# Mutating a minibinder against a DinI-like protein

Our target is a DinI-like family protein from Proteus.

Target sequence: MIHIKLFFDKAIQKNTHPDMFNALKKEVKKKLSPSYSELEVSALWGSQTKLIIDGLKKNEKKDKITDALEEIWSDTSWMPEVESSNSDELEYFDK

Starting binder sequence: SPEIVEKLLEIAEKLGPKNAFQFALPTMLLVDKAEDEGDEEEAKMIQKVFKTIIKIFDEKLKNQ

Predicted starting complex, target first:
Amino acid sequence: MIHIKLFFDKAIQKNTHPDMFNALKKEVKKKLSPSYSELEVSALWGSQTKLIIDGLKKNEKKDKITDALEEIWSDTSWMPEVESSNSDELEYFDK
Amino acid sequence: SPEIVEKLLEIAEKLGPKNAFQFALPTMLLVDKAEDEGDEEEAKMIQKVFKTIIKIFDEKLKNQ
């Protein structure tokens, strides 16, 4: 079983959408479930921003995991809406 | 290293203070890469730069 633990510095919690961790975990599972039959993903607030990967076999590289995470941060379409496509928020932004 | 600090600053400027989470994930990957290369001091420096940028983000939001 692979367990991917994503720790995020709690200093950013106040500016993070409340559904962000659930969305992130779903996206990570979506990209990595074809590669790993047993996969657990945890997203947690902590004192530092840190990646921990447990359960890799002795010959397994984490490159598939880190590559997937790079794709995820490069394509923000999966995120809960933080910049609005709604006209009300656009009017607020455009002042 | 100066190169990594510059990269973090460029990402932070593009994202702005509302998108701190989008900045955290690339930071996480840079810390992990430095740790994998055995450069613990680089990993610690990246964490410090991240925390400093988050403080700057908080100040910008407070001043808007």

Every structure and outcome here is a model's prediction, and experiments might tell a different story.

## 1. A20Q

We begin in the binder's second helix with A20Q, which scores above the starting design. Alanine touches the target's Ile12. Glutamine keeps that contact and extends to Asn15, which also gains a hydrogen bond from binder Asp58. A longer, polar side chain probably suits this spot, where a hydrophobic residue lies beside an amide. We carry A20Q forward.

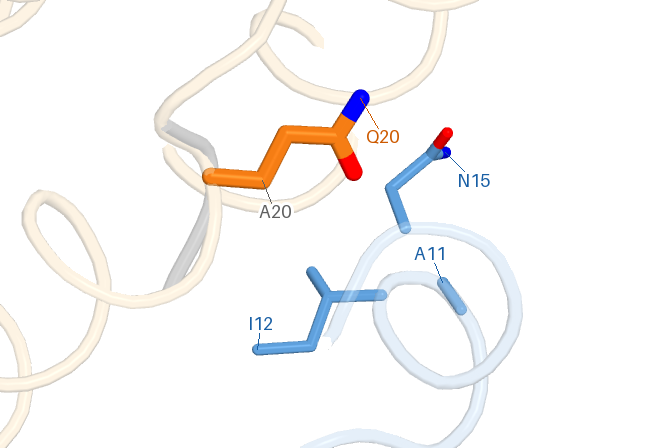
A20Q, with the old side chain in gray, the new one in orange, and target residues Ala11, Ile12 and Asn15 in blue. Here and below, any dashes link polar atoms that lie close in one sampled model; the text follows the consensus of the predictions, so the two can differ.

## 2. K18Y and I54E

Next we pair K18Y, in a loop, with I54E, in the third helix. The variant scores far below the best design so far. Binder position 18 only grazes the target either way. Ile54, however, rests against target Ala11 and Ile12, and glutamate gives up Ala11 while placing a negative charge near target Asp9. Binder Asp58 also loses its hydrogen bond to Asn15. Charge repulsion is a plausible cause, although we cannot separate the two mutations.

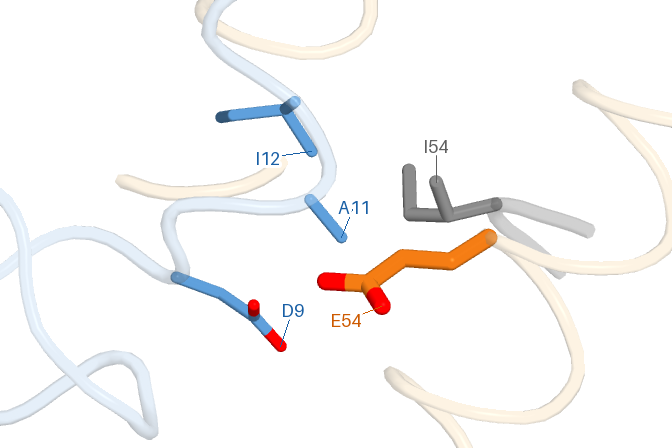
I54E beside target Asp9, Ala11 and Ile12.

## 3. L29W and V31L

With L29W and V31L, both in the second helix, predicted binding is about unchanged. Leu29 lies against target Leu69 and Glu70; tryptophan trades Leu69 for Thr66 and hydrogen-bonds to that residue's backbone. Leu31 makes fuller contact with target Thr49 than valine does. The added bulk brings no clear net benefit, and we keep neither mutation.

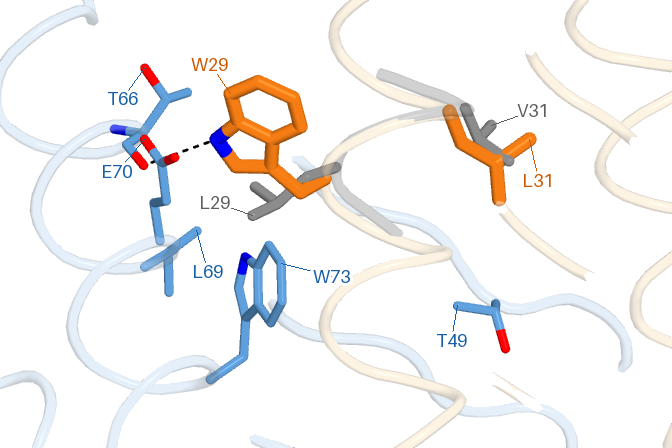
L29W and V31L with target Thr49, Thr66, Leu69, Glu70 and Trp73.

## 4. M28D

M28D, in the same helix, is disfavored by the calculation. Look at how much methionine covers on the target: Leu6, Phe8, Thr49, Lys50 and Leu51. Aspartate finds a hydrogen bond to the Lys50 backbone but lets go of both leucines. That bond probably cannot repay the cost of putting a short, charged side chain on a largely hydrophobic surface.

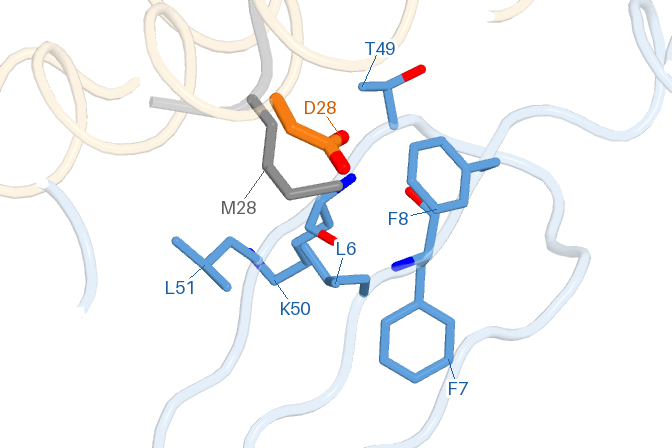
M28D among target Leu6, Phe8, Thr49, Lys50 and Leu51.

## 5. F21Y

F21Y adds just a hydroxyl to a ring in the second helix, and predicted binding is reduced. The binder's Phe21 nestles among target Phe8, Ile12, Thr16, Met20, Phe21 and Leu24. Tyrosine retains only Thr16 and Met20 of these, and meets Met79 and Val82 instead. The likely reading is that this oily pocket accommodates a polar tip poorly.

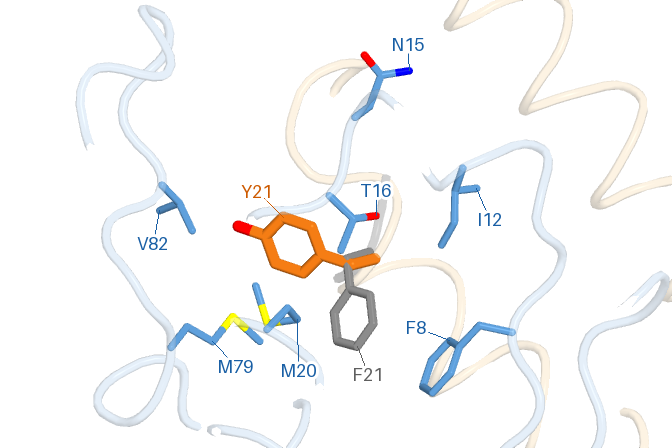
F21Y with target Phe8, Ile12, Thr16, Met20, Met79 and Val82.

## 6. M28L

Back at binder position 28, M28L scores about level with the best design so far. Leucine touches the same target residues as methionine, including Leu6 and Leu51. Set beside the aspartate result, this suggests that hydrophobic coverage matters more here than methionine's particular shape. Met28 stays.

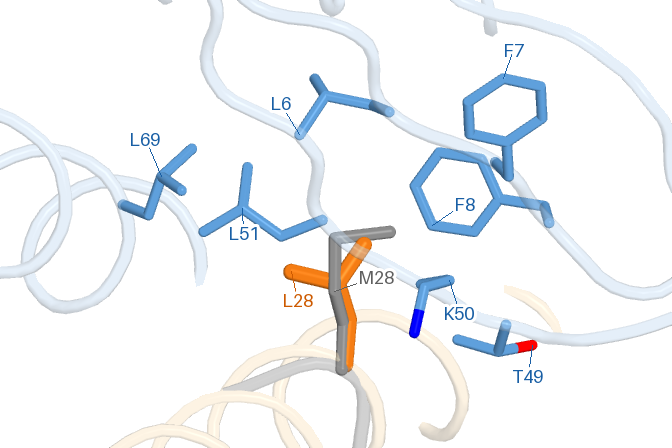
M28L against target Leu6, Phe8, Thr49, Lys50 and Leu51.

## 7. L61R

Near the end of the third helix, L61R scores below the best design so far. Leucine hardly reaches the target's Asn15, whereas arginine forms a hydrogen bond with it. The contacts do not explain the decline, so remember that an extra hydrogen bond need not make a better design.

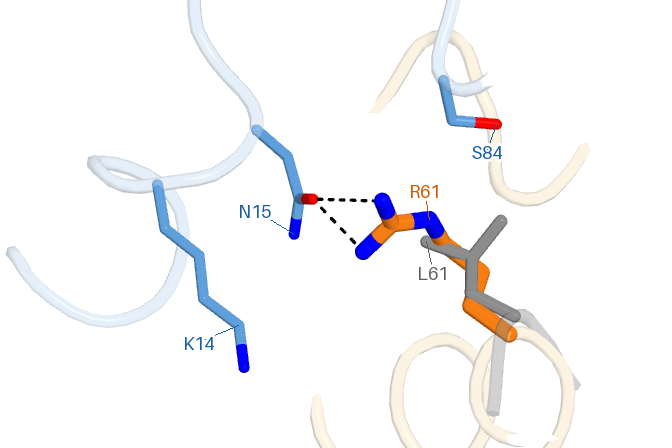
L61R near target Lys14, Asn15 and Ser84.

## 8. Q47H and D58W

This variant combines Q47H and D58W in the third helix, and the calculation disfavors it. His47 still touches target Gln48 but lacks glutamine's hydrogen bond to the Thr49 backbone. Asp58 has a salt bridge to target Lys14 and a hydrogen bond to Asn15; tryptophan simply leans on both and bonds to the Ala11 backbone. Losing the original polar pairings may be the cost, though either mutation could be responsible.

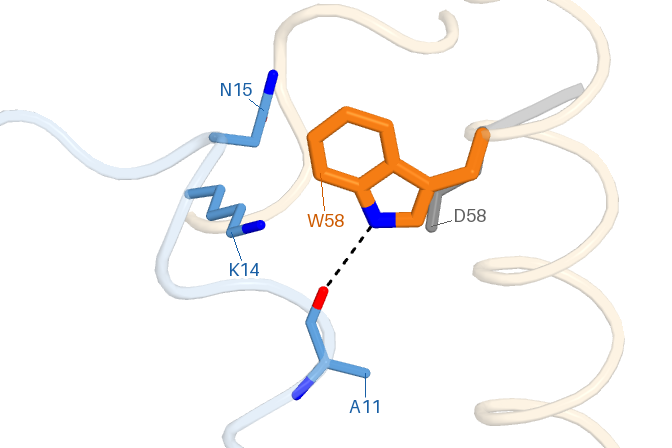
D58W alongside target Ala11, Lys14 and Asn15.

## 9. F21G

Now F21G removes the side chain at binder position 21 altogether, and this reduces predicted binding. Glycine only skims the pocket that phenylalanine fills. New contacts appear elsewhere, including those of binder Ile11 and Gln22 with target Trp73, but they apparently cannot compensate for the vacancy. Glycine may also make the helix less stable.

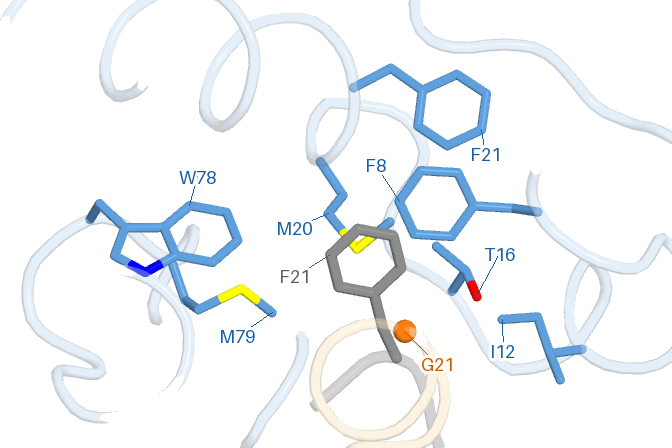
F21G surrounded by target Phe8, Ile12, Thr16, Met20 and Phe21.

## 10. K51R

K51R, in the third helix, leaves predicted binding essentially unchanged. Both side chains form a salt bridge with target Asp9 and a hydrogen bond to the Ser47 backbone. Either long, positively charged residue seems able to do the job, and we continue with lysine.

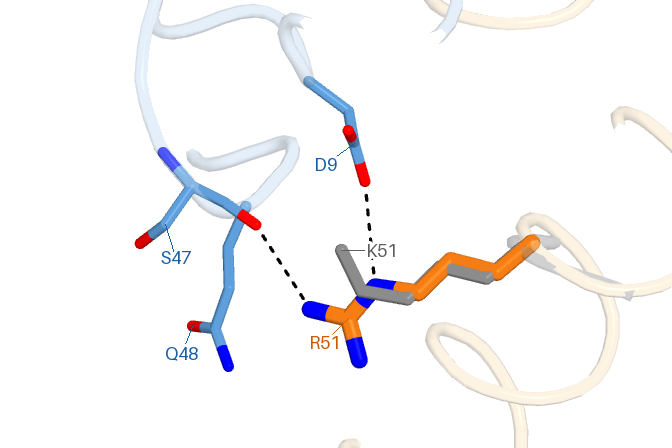
K51R with target Asp9, Ser47 and Gln48.

## 11. Q22V

The calculation shows no clear preference when we make Q22V in the second helix. Glutamine contacts target Thr76 and Met79, while valine contacts Met79 and Leu90. Elsewhere, binder Lys14 gains a salt bridge to target Glu89, and binder Phe21 loses touch with target Leu24. These exchanges may roughly cancel, and Gln22 remains.

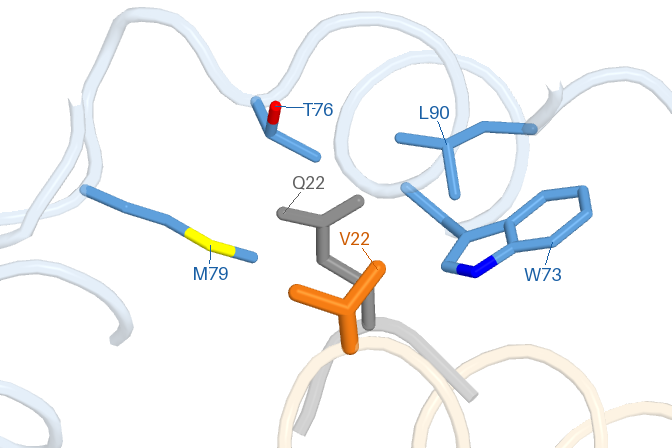
Q22V near target Trp73, Thr76, Met79 and Leu90.

## 12. Q20L

Q20L returns us to binder position 20, and it scores below the best design so far. Leucine holds on to the target's Ile12 but loses Asn15. Notice that alanine also lacks that contact. Taken together, the variants suggest that glutamine's advantage comes from its polar end reaching toward Asn15, which hydrophobic bulk does not reproduce.

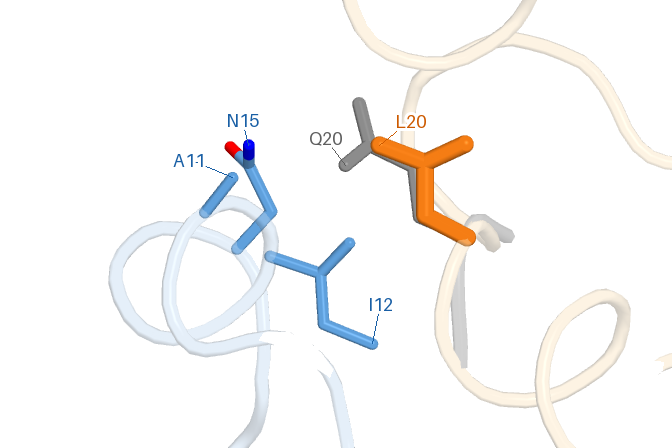
Q20L beside target Ala11, Ile12 and Asn15.

## 13. I54F

With I54F in the third helix, predicted binding is greatly reduced. Phenylalanine meets target Ala11 and Ile12, just as isoleucine does, but binder Asp58 loses its hydrogen bond to Asn15, as it does in the variant containing I54E. Perhaps the ring is too bulky and disturbs the neighboring fit. The contacts alone hardly account for so large a drop.

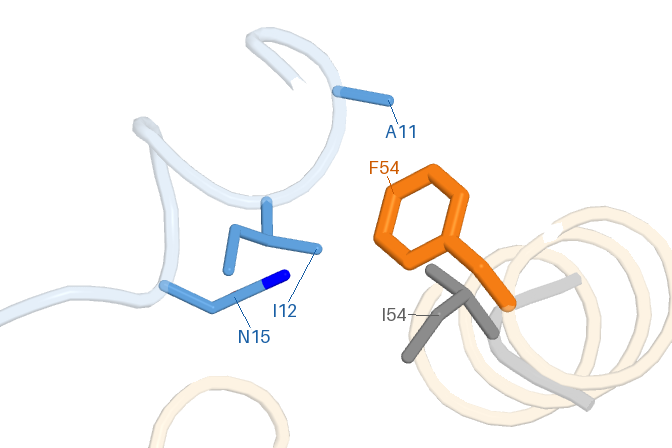
I54F against target Ala11, Ile12 and Asn15.

## 14. D58E

One turn along that helix, D58E lengthens an acidic side chain by one carbon, and the calculation disfavors it. The salt bridge to target Lys14 and the hydrogen bond to Asn15 both survive, so the contacts offer no explanation. Possibly the more flexible glutamate pays a higher price to hold the same arrangement.

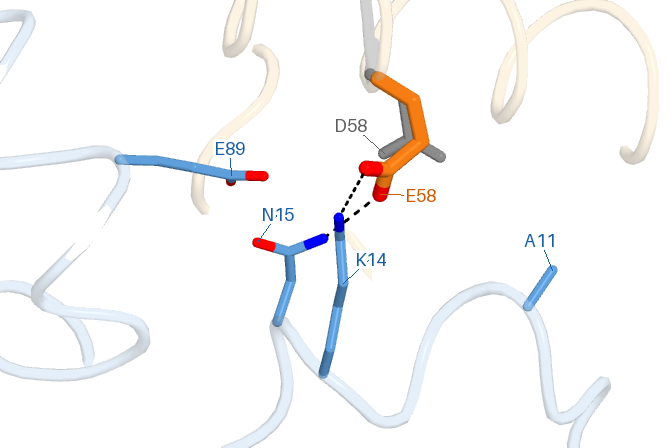
D58E with target Ala11, Lys14, Asn15 and Glu89.

## 15. L25M

L25M, in the second helix, scores much the same as the best design so far. Leucine sits against target Phe8 and Trp73, and methionine adds Ile72 and Trp78. Both hydrophobic side chains appear to suit this aromatic patch, and the wider reach earns no clear advantage. We stay with leucine.

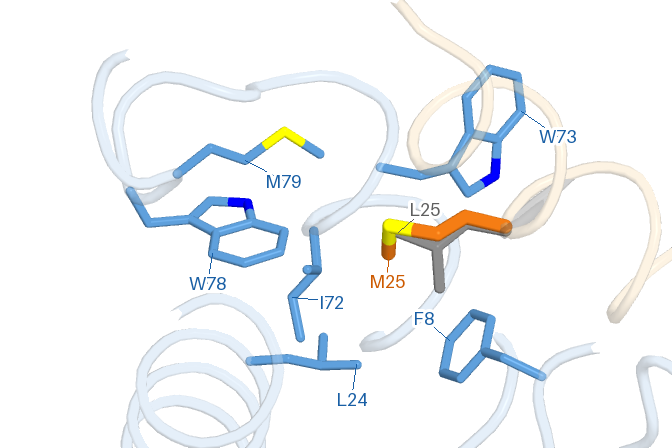
L25M among target Phe8, Leu24, Ile72, Trp73, Trp78 and Met79.

## 16. M28D and D32L

Here M28D comes together with D32L, one turn away, and predicted binding is reduced. Asp28 again bonds to the target's Lys50 backbone, this time losing Phe8 as well as Leu6 and Leu51. Leu32 preserves the contact with target Leu51 but cannot make aspartate's salt bridge to Lys62. Since M28D is disfavored by itself, we cannot tell what D32L contributes.

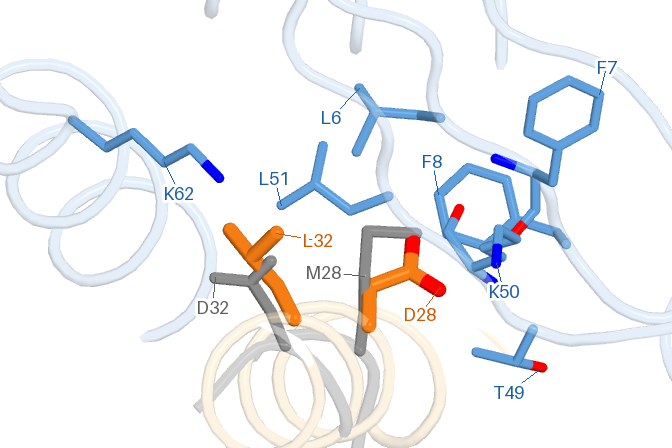
M28D and D32L with target Leu6, Phe8, Thr49, Lys50, Leu51 and Lys62.

## 17. K18H

In the binder's loop, K18H improves predicted binding. Lysine only brushes target Asn15 and Ser84, and histidine has no consistent partner on the target. The gains lie elsewhere: binder Ile11 meets target Trp73, and binder Gln22 hydrogen-bonds to the Trp73 backbone. The effect may therefore be indirect, with the loop influencing how the helices settle. K18H joins A20Q in the best design so far.

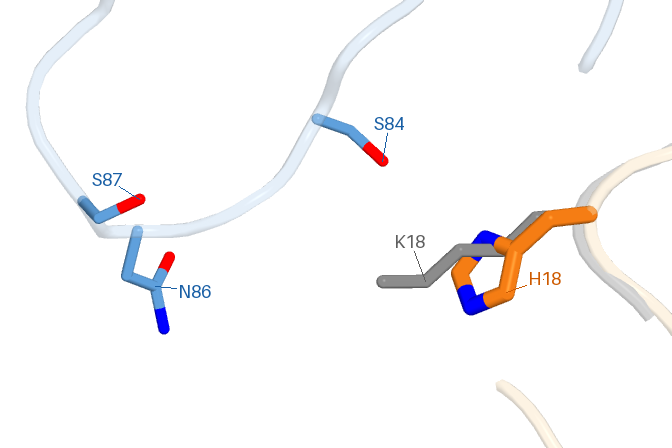
K18H with target Ser84, Asn86 and Ser87.

## 18. K14R and P26A

K14R in the first helix, together with P26A in the second, is favored by the calculation. Binder Lys14 has no lasting target contact, while arginine lightly touches Trp73. Alanine, like proline, lies against that same tryptophan. Binder Gln22 now rests on Trp73 too, as Ile11 leaves it, and binder Leu25 gains target Leu24 and Trp78. Replacing proline may let the helix fit more snugly, but neither mutation is tested alone. We carry both forward.

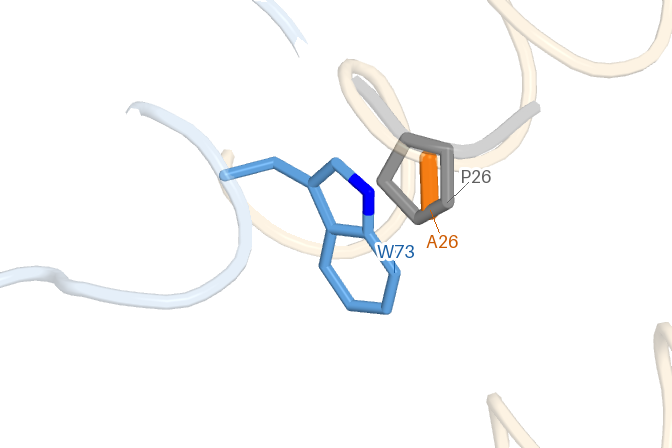
P26A next to target Trp73.

## 19. Q22I and D32N

Q22I and D32N, both in the second helix, leave predicted binding about where it is. Isoleucine gives up glutamine's hydrogen bond to the target's Trp73 backbone and picks up Trp78, while binder Leu25 loses Leu24 and Trp78. Asparagine turns the salt bridge with target Lys62 into a hydrogen bond. The mutations could each be tolerated or could offset one another, and we keep neither.

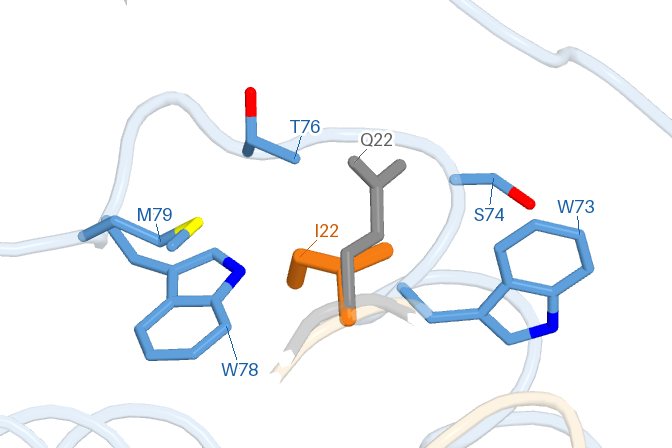
Q22I among target Trp73, Ser74, Thr76, Trp78 and Met79.

## What this target wants from a binder

The best design overall is variant 18, which carries K14R, K18H, A20Q and P26A. It scores far above the starting design, and its interface is predicted with confidence.

Final binder sequence: SPEIVEKLLEIAERLGPHNQFQFALATMLLVDKAEDEGDEEEAKMIQKVFKTIIKIFDEKLKNQ

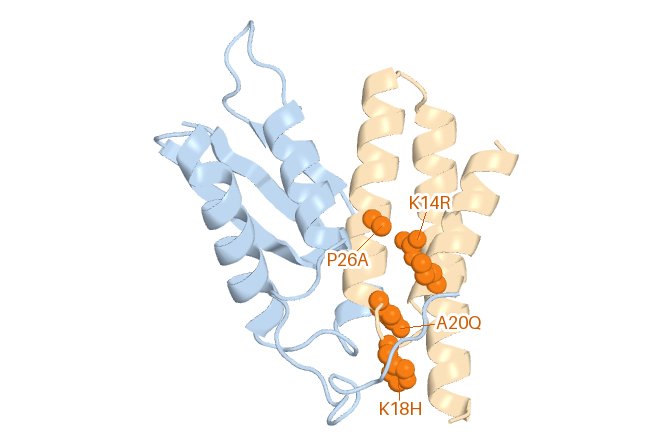
The whole final complex, with the target in pale blue, the binder in pale orange, and side chains that differ from the start as orange spheres.

So what do the predictions favor? At the center, they favor a hydrophobic face on the binder's second helix. Phenylalanine at 21 fills the pocket around target Phe8, Met20 and Leu24. Leucine or methionine serves at 25, against target Phe8 and Trp73, and at 28, across the strands bearing Leu6 and Leu51. On the third helix, isoleucine is preferred at 54, against target Ala11 and Ile12.

Around that center, they favor well-matched polar partners: glutamine at 20 for target Asn15, lysine or arginine at 51 for target Asp9, and aspartate at 58 for target Lys14 and Asn15. Binder Asp32 and Asp36 also pair with target Lys62, and Glu35 with Lys50, though no variant isolates their value. Histidine is favored at 18 despite lacking a steady contact, and Arg14 and Ala26 are favored as a pair.

Finally, the predictions argue against tyrosine or glycine at binder position 21, aspartate at 28, leucine at 20, glutamate at 58, arginine at 61, and His47 combined with Trp58. Be most careful at position 54: both of the largest predicted losses involve replacing that isoleucine, once with an aromatic ring and once, alongside a loop mutation, with a negative charge near the target's Asp9.